A phenylalanine on a β-strand, surrounded by valine, isoleucine and charged side chains, marked the binding site on the target, a DUF6917 domain-containing protein from Thermotogota. The binder was an 82-residue helical minibinder. All structures and binding effects described here were predicted, and none was measured.

Target sequence: MKEPYSTGMLKFDPYAKKQPVIGRVVVVLRGRLDNRSLSLIEPHSRALRIGEIHEILMTDEKEAIPGKTVNRVAYIAFVEIVQAGVIVSNDIVRLGDGRQIGRLVGFDETHMPNHQNIVIYSDQLISGEELGLEIGEMIVFEKEG

Starting binder: SLAEMAKITEQTDWDLETLAELKKEVKYLMENGSPRYGAMLSSLYDRLDQAEREGGASPDTKQTAKDIFSYLLRREEEERAQ

The binder's third and fourth helices lay across target V26, V27, I53 and F78. Each trial edited the parent, the best design so far, and was compared with it. Edited residues are always the binder's.

Trial 1 combined M40->L and S42->Q. M40 had packed against target V27, I53 and F78, while S42 grazed target H111 and M112. The modelled interaction got much weaker. L40 missed V27, and the binder lost its hydrogen bond to target H115 and salt bridge to target E55. Branched leucine may have fitted less well than flexible methionine.

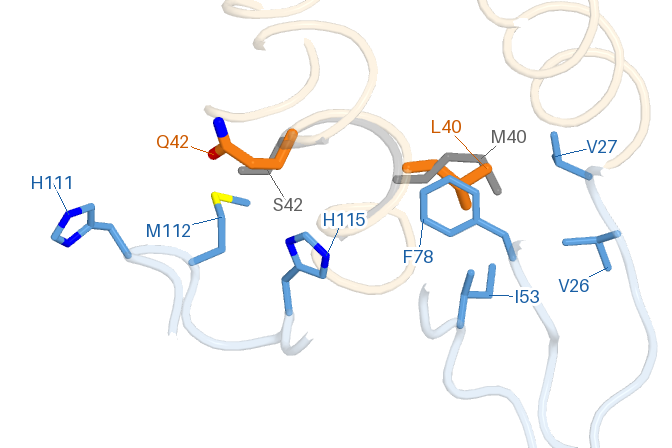
M40->L and S42->Q near target V27, I53, F78 and H115, with old side chains gray, new ones orange and target residues blue. Dashes in these pictures mark polar contacts in a single prediction; the text follows the consensus of the predictions, so the two can differ.

Trial 2 made R47->A, D60->N and D67->L. On the target, R47 had paired with E55 and touched Y75, D60 had met R30 and G31, and D67 had brushed V27 and V28. The variant came out far behind in the prediction. It had no reliable placement, leaving the cause uncertain.

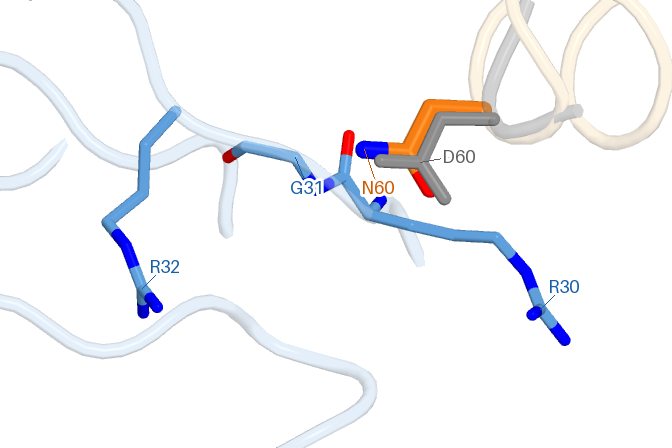
D60->N beside target R30, G31 and R32, overlaid on the parent's pose.

Trial 3 introduced A39->V, T64->N and Y71->F. A39 had touched and hydrogen-bonded to target H115, T64 had skimmed target L29 and R30, and Y71 had covered target V26, V27 and I53. The set was predicted to be beneficial and became the parent. V39 and F71 kept their packing, though the H115 hydrogen bond went. N64 settled against L29 and R30 and hydrogen-bonded to the R30 backbone. That new anchor, or shedding a hydroxyl beside a nonpolar patch, may have helped.

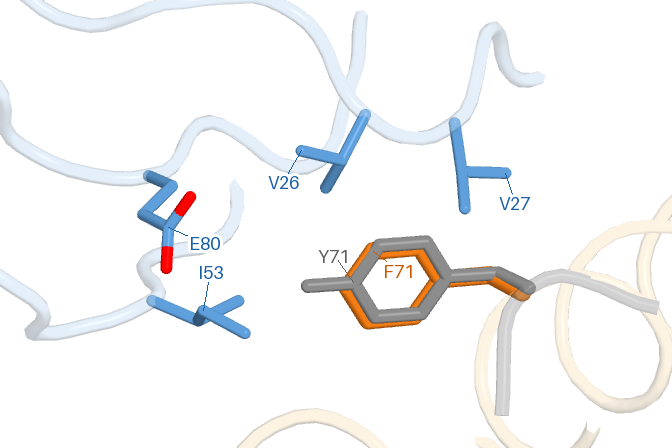
Y71->F among target V26, V27, I53 and E80.

Trial 4 paired I68->Y with F71->W. In the new parent, I68 rested on target F78 and F71 on target V26, V27 and I53. The prediction put the variant far behind. Y68 added target V27 and L29, but binder R36 lost its salt bridge to target E80 and binder Y37 left target I53. The two larger rings probably displaced that binder loop.

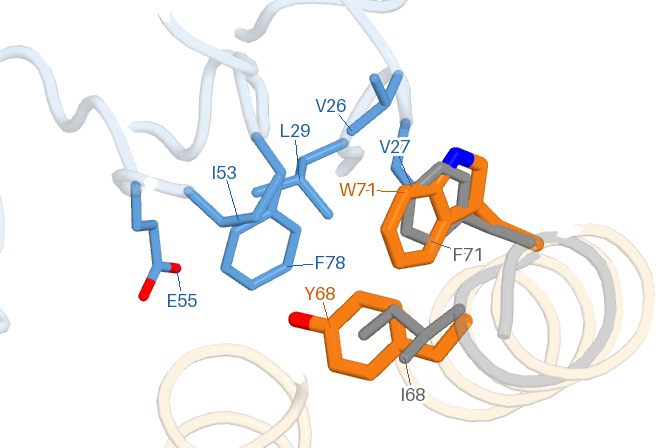
I68->Y and F71->W near target V26, V27, L29, I53 and F78.

Trial 5 tested S43->V and D67->Y. S43 had hydrogen-bonded to target E55 and touched F78; D67 had only grazed the target. The modelled interaction got weaker. Y67 found a hydrogen bond to target E129, but V43 lay against E55 with no hydroxyl to offer. Covering a carboxylate without satisfying it was a plausible cost.

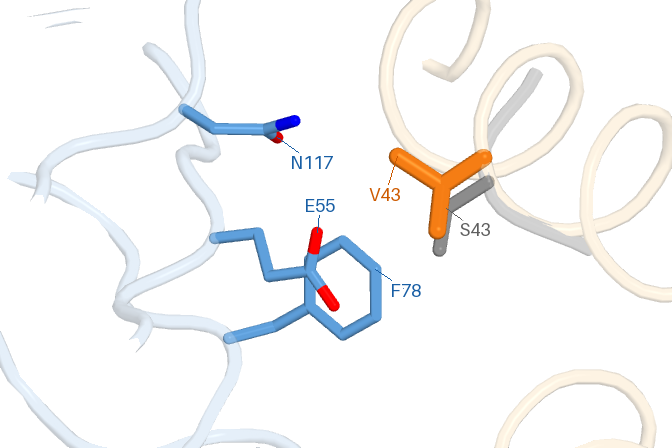
S43->V beside target E55, F78 and N117.

In trial 6, M40->Q and Q63->T replaced residues that had touched target I53 and F78, and target R30, respectively. The pair was predicted to be deleterious. Both positions kept those neighbors, but despite gains elsewhere, the binder loop again let go of target E80 and I53. A polar amide probably suited the greasy patch less than methionine did.

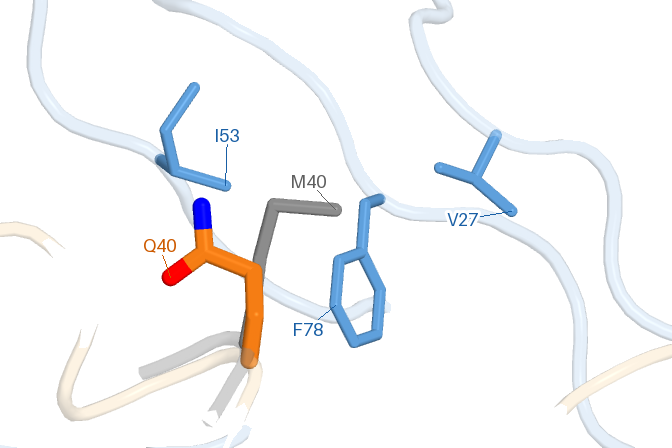
M40->Q near target V27, I53 and F78.

Trial 7 brought R36->T, Q63->D and D67->W. Binder R36 had held target E80 and the G51 backbone, Q63 had touched target R30, and D67 had made little contact. Predicted binding was much weaker. No dependable pose emerged, though short, neutral threonine could hardly have replaced the arginine's salt bridge.

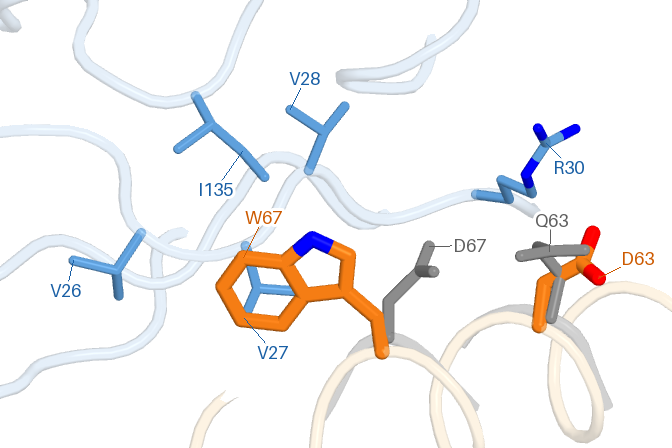
Q63->D and D67->W near target V27, V28 and R30, overlaid on the parent's pose.

Trial 8 applied R36->F and R75->T to the two binder arginines that had paired with target E80. The variant came out behind in the prediction. F36 only brushed target I53, and T75 made no lasting contact. Leaving E80 without either positive partner was the likely reason.

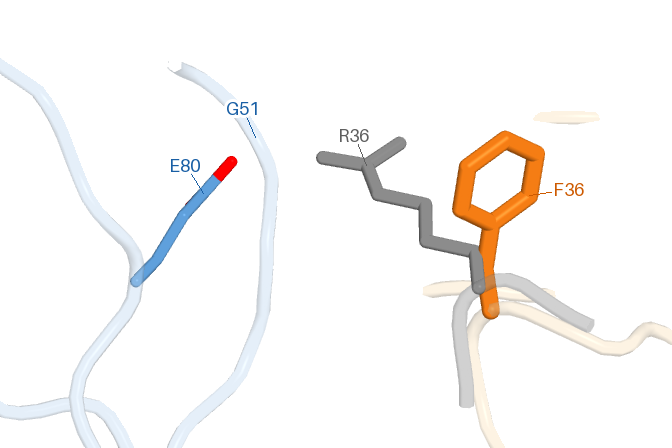
R36->F beside target G51 and E80.

Trial 9 joined S43->L, at the serine bonded to target E55, with F71->Q, at the ring covering target V26, V27 and I53. These edits were predicted to be strongly deleterious. The binder could not be placed reliably. Putting a hydrocarbon by an acid and an amide by a nonpolar patch may have mismatched both sites.

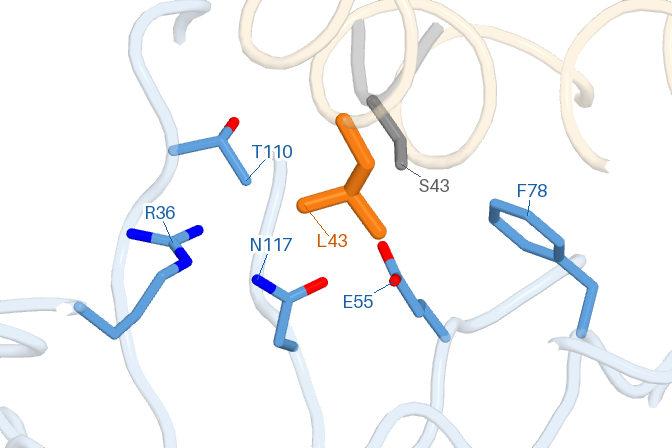
S43->L near target E55, F78 and N117, overlaid on the parent's pose.

Trial 10 made D67->A and F71->D. D67 had skimmed target V27 and V28, and F71 had spanned target V26, V27 and I53. The modelled interaction weakened. A67 remained peripheral, while D71 no longer reached I53. A short, charged side chain was probably poor cover for this hydrophobic surface.

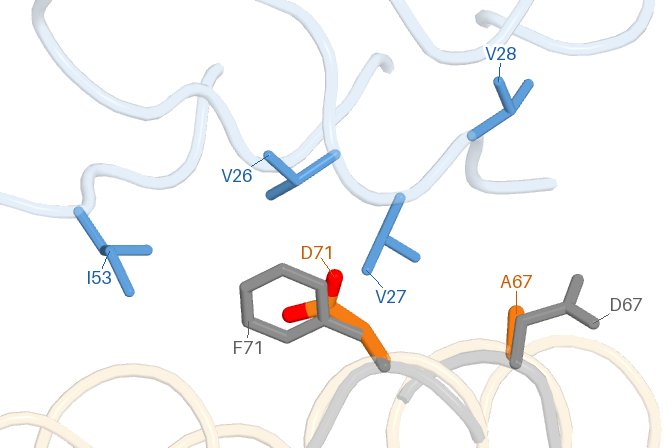
D67->A and F71->D near target V26, V27, V28 and I53.

Trial 11 used D46->Y and R75->Y. D46 had hydrogen-bonded to target H111, and R75 had paired with target E80. The prediction placed this variant behind the parent. Y46 leaned on target R36, H111 and H115 without the hydrogen bond, and the tyrosine at binder position 75 found no stable partner. The added packing apparently did not repay two lost polar links.

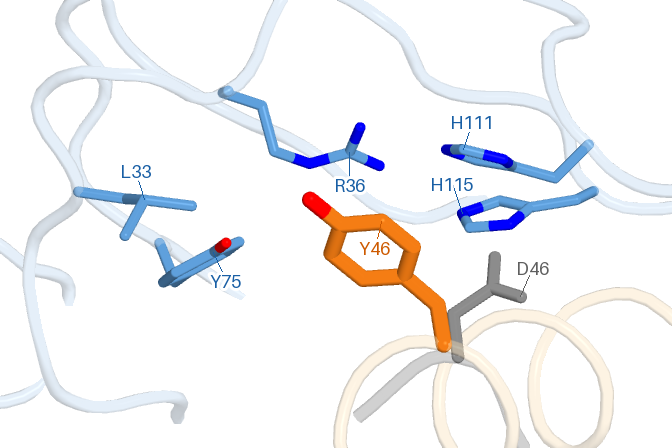
D46->Y among target L33, R36, H111 and H115.

Trial 12 combined M40->Y and R47->M. M40 had touched target I53 and F78, and R47 had engaged target E55 and Y75. The pair was predicted to be neutral, and the parent stayed. Y40 added target V26, and M47 traded the salt bridge for packing on target L29. Binder Y37 and F71 left target I53 and binder R36 left target E80, so gains and losses may have cancelled.

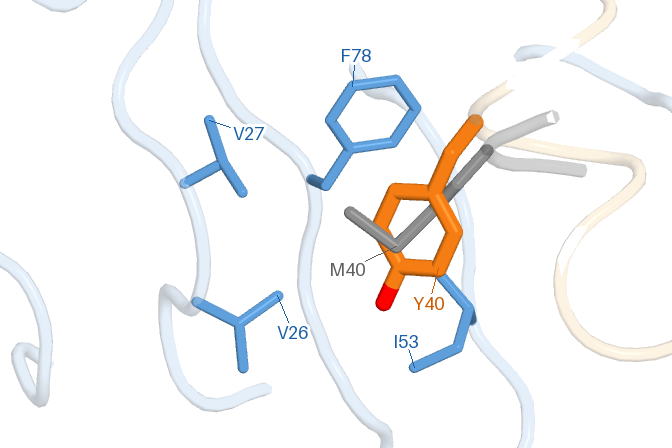
M40->Y near target V26, V27, I53 and F78.

Trial 13 tried R47->M with Q50->I. R47 had met target E55 and Y75, whereas Q50 had no regular partner. The modelled interaction got stronger, and this design became the parent. M47 lay against target L29 and Y75, I50 reached target L33, and binder D46 gained a salt bridge to target R36. Together the nonpolar residues likely extended the hydrophobic interface enough to outweigh the lost E55 salt bridge.

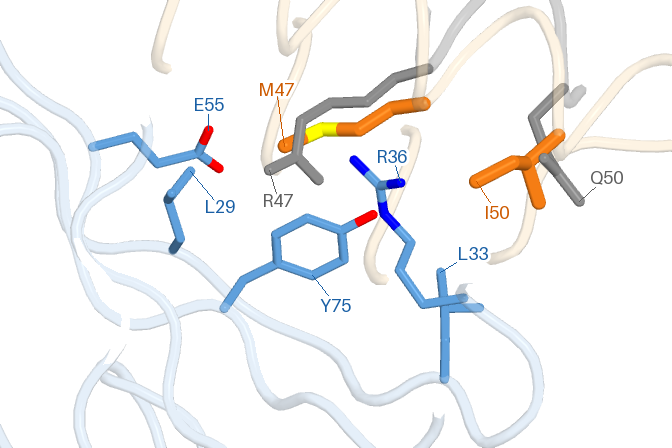
R47->M and Q50->I near target L29, L33, R36, E55 and Y75.

Trial 14 made M40->W and R75->S, where M40 had contacted target I53 and F78 and R75 had paired with target E80. The variant fell far behind in the prediction. W40 added target V26 and V27, but both E80 salt bridges disappeared, as did binder Y37's contact with I53. The bulky indole may have shifted the loop just as serine removed the other link to E80.

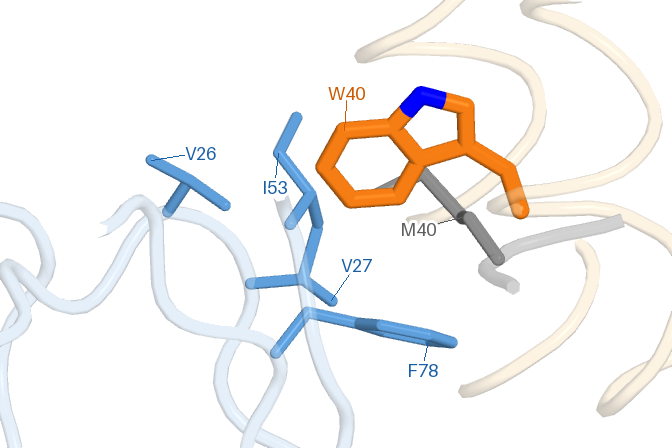
M40->W near target V26, V27, I53 and F78.

Trial 15 introduced M47->V, F71->M and R75->M. On the target, M47 had touched L29 and Y75, F71 had covered V26, V27 and I53, and R75 had held E80. The combination was predicted to be deleterious. V47 missed L29, M71 missed I53, and M75 formed no salt bridge. Reduced reach and lost charge could each have contributed.

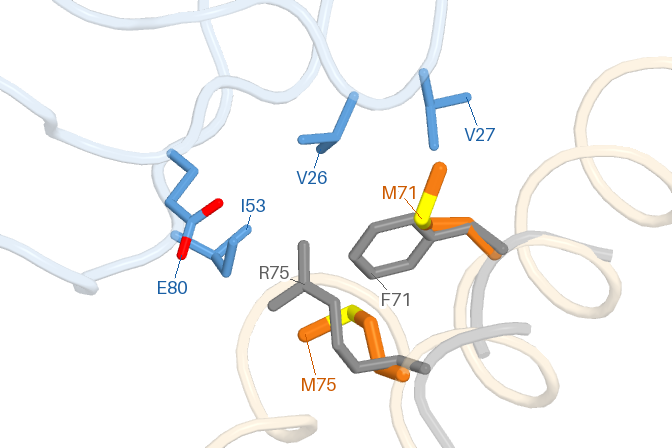
F71->M and R75->M near target V26, V27, I53 and E80.

Trial 16 tested R36->K, Y45->W and D46->W. Binder R36 had held target G51 and E80, Y45 had no consistent contact, and D46 had engaged target R36 and H111. The modelled interaction was essentially unchanged, so the parent stayed. K36 kept the E80 salt bridge, W45 remained off the interface, and W46 still hydrogen-bonded to H111. Those retained links may have sufficed.

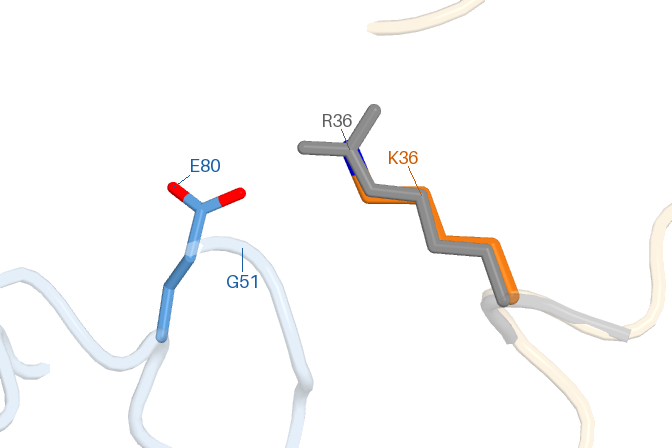
R36->K beside target G51 and E80.

Trial 17 grouped R36->K, S42->A and E54->A. Binder R36 had bonded to target G51 and E80, S42 had grazed target H111, M112 and H115, and E54 had no lasting contact. The variant came out level in the prediction and was not kept. A42 packed against H115, while K36 now only brushed E80. Binder R75 still paired with E80, perhaps cushioning that loss.

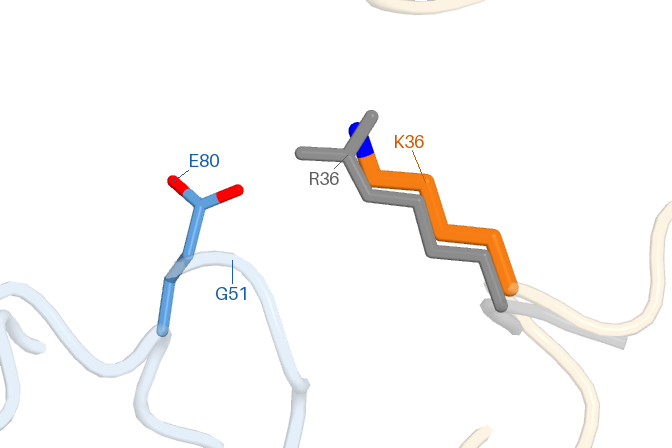
R36->K shown with target G51 and E80.

The best design overall came from trial 13 and carried A39->V, R47->M, Q50->I, T64->N and Y71->F. It came out ahead of the start in the prediction, with a confidently modelled interface.

Final binder: SLAEMAKITEQTDWDLETLAELKKEVKYLMENGSPRYGVMLSSLYDMLDIAEREGGASPDTKQNAKDIFSFLLRREEEERAQ

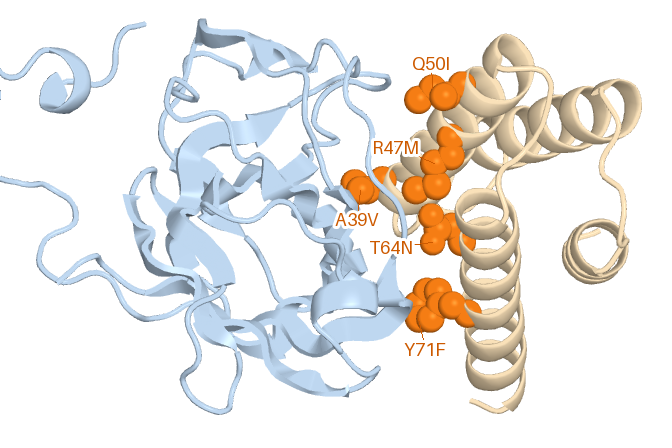
The final complex, with the target pale blue, the binder pale orange and side chains that differ from the start as orange spheres.

Because edits always came in groups, single-position preferences remained inferences. The predictions favored a hydrophobic center, with binder M40 and I68 on target F78 and binder F71 across target V26, V27 and I53, extended by binder M47 and I50 toward target L29, Y75 and L33. Around it they favored polar anchors: a small hydroxyl at binder position 43 for target E55, asparagine at 64 for the target R30 backbone, a hydrogen-bonding residue at 46 for target H111, and positive side chains at 36 and 75 for target E80. They disfavored variants with glutamine or aspartate in the center, tryptophan at 40 or 71, nonpolar residues at 43, or no arginine at 75. Extra contacts were not predicted to help when they came with dislodging the binder loop from target I53 and E80.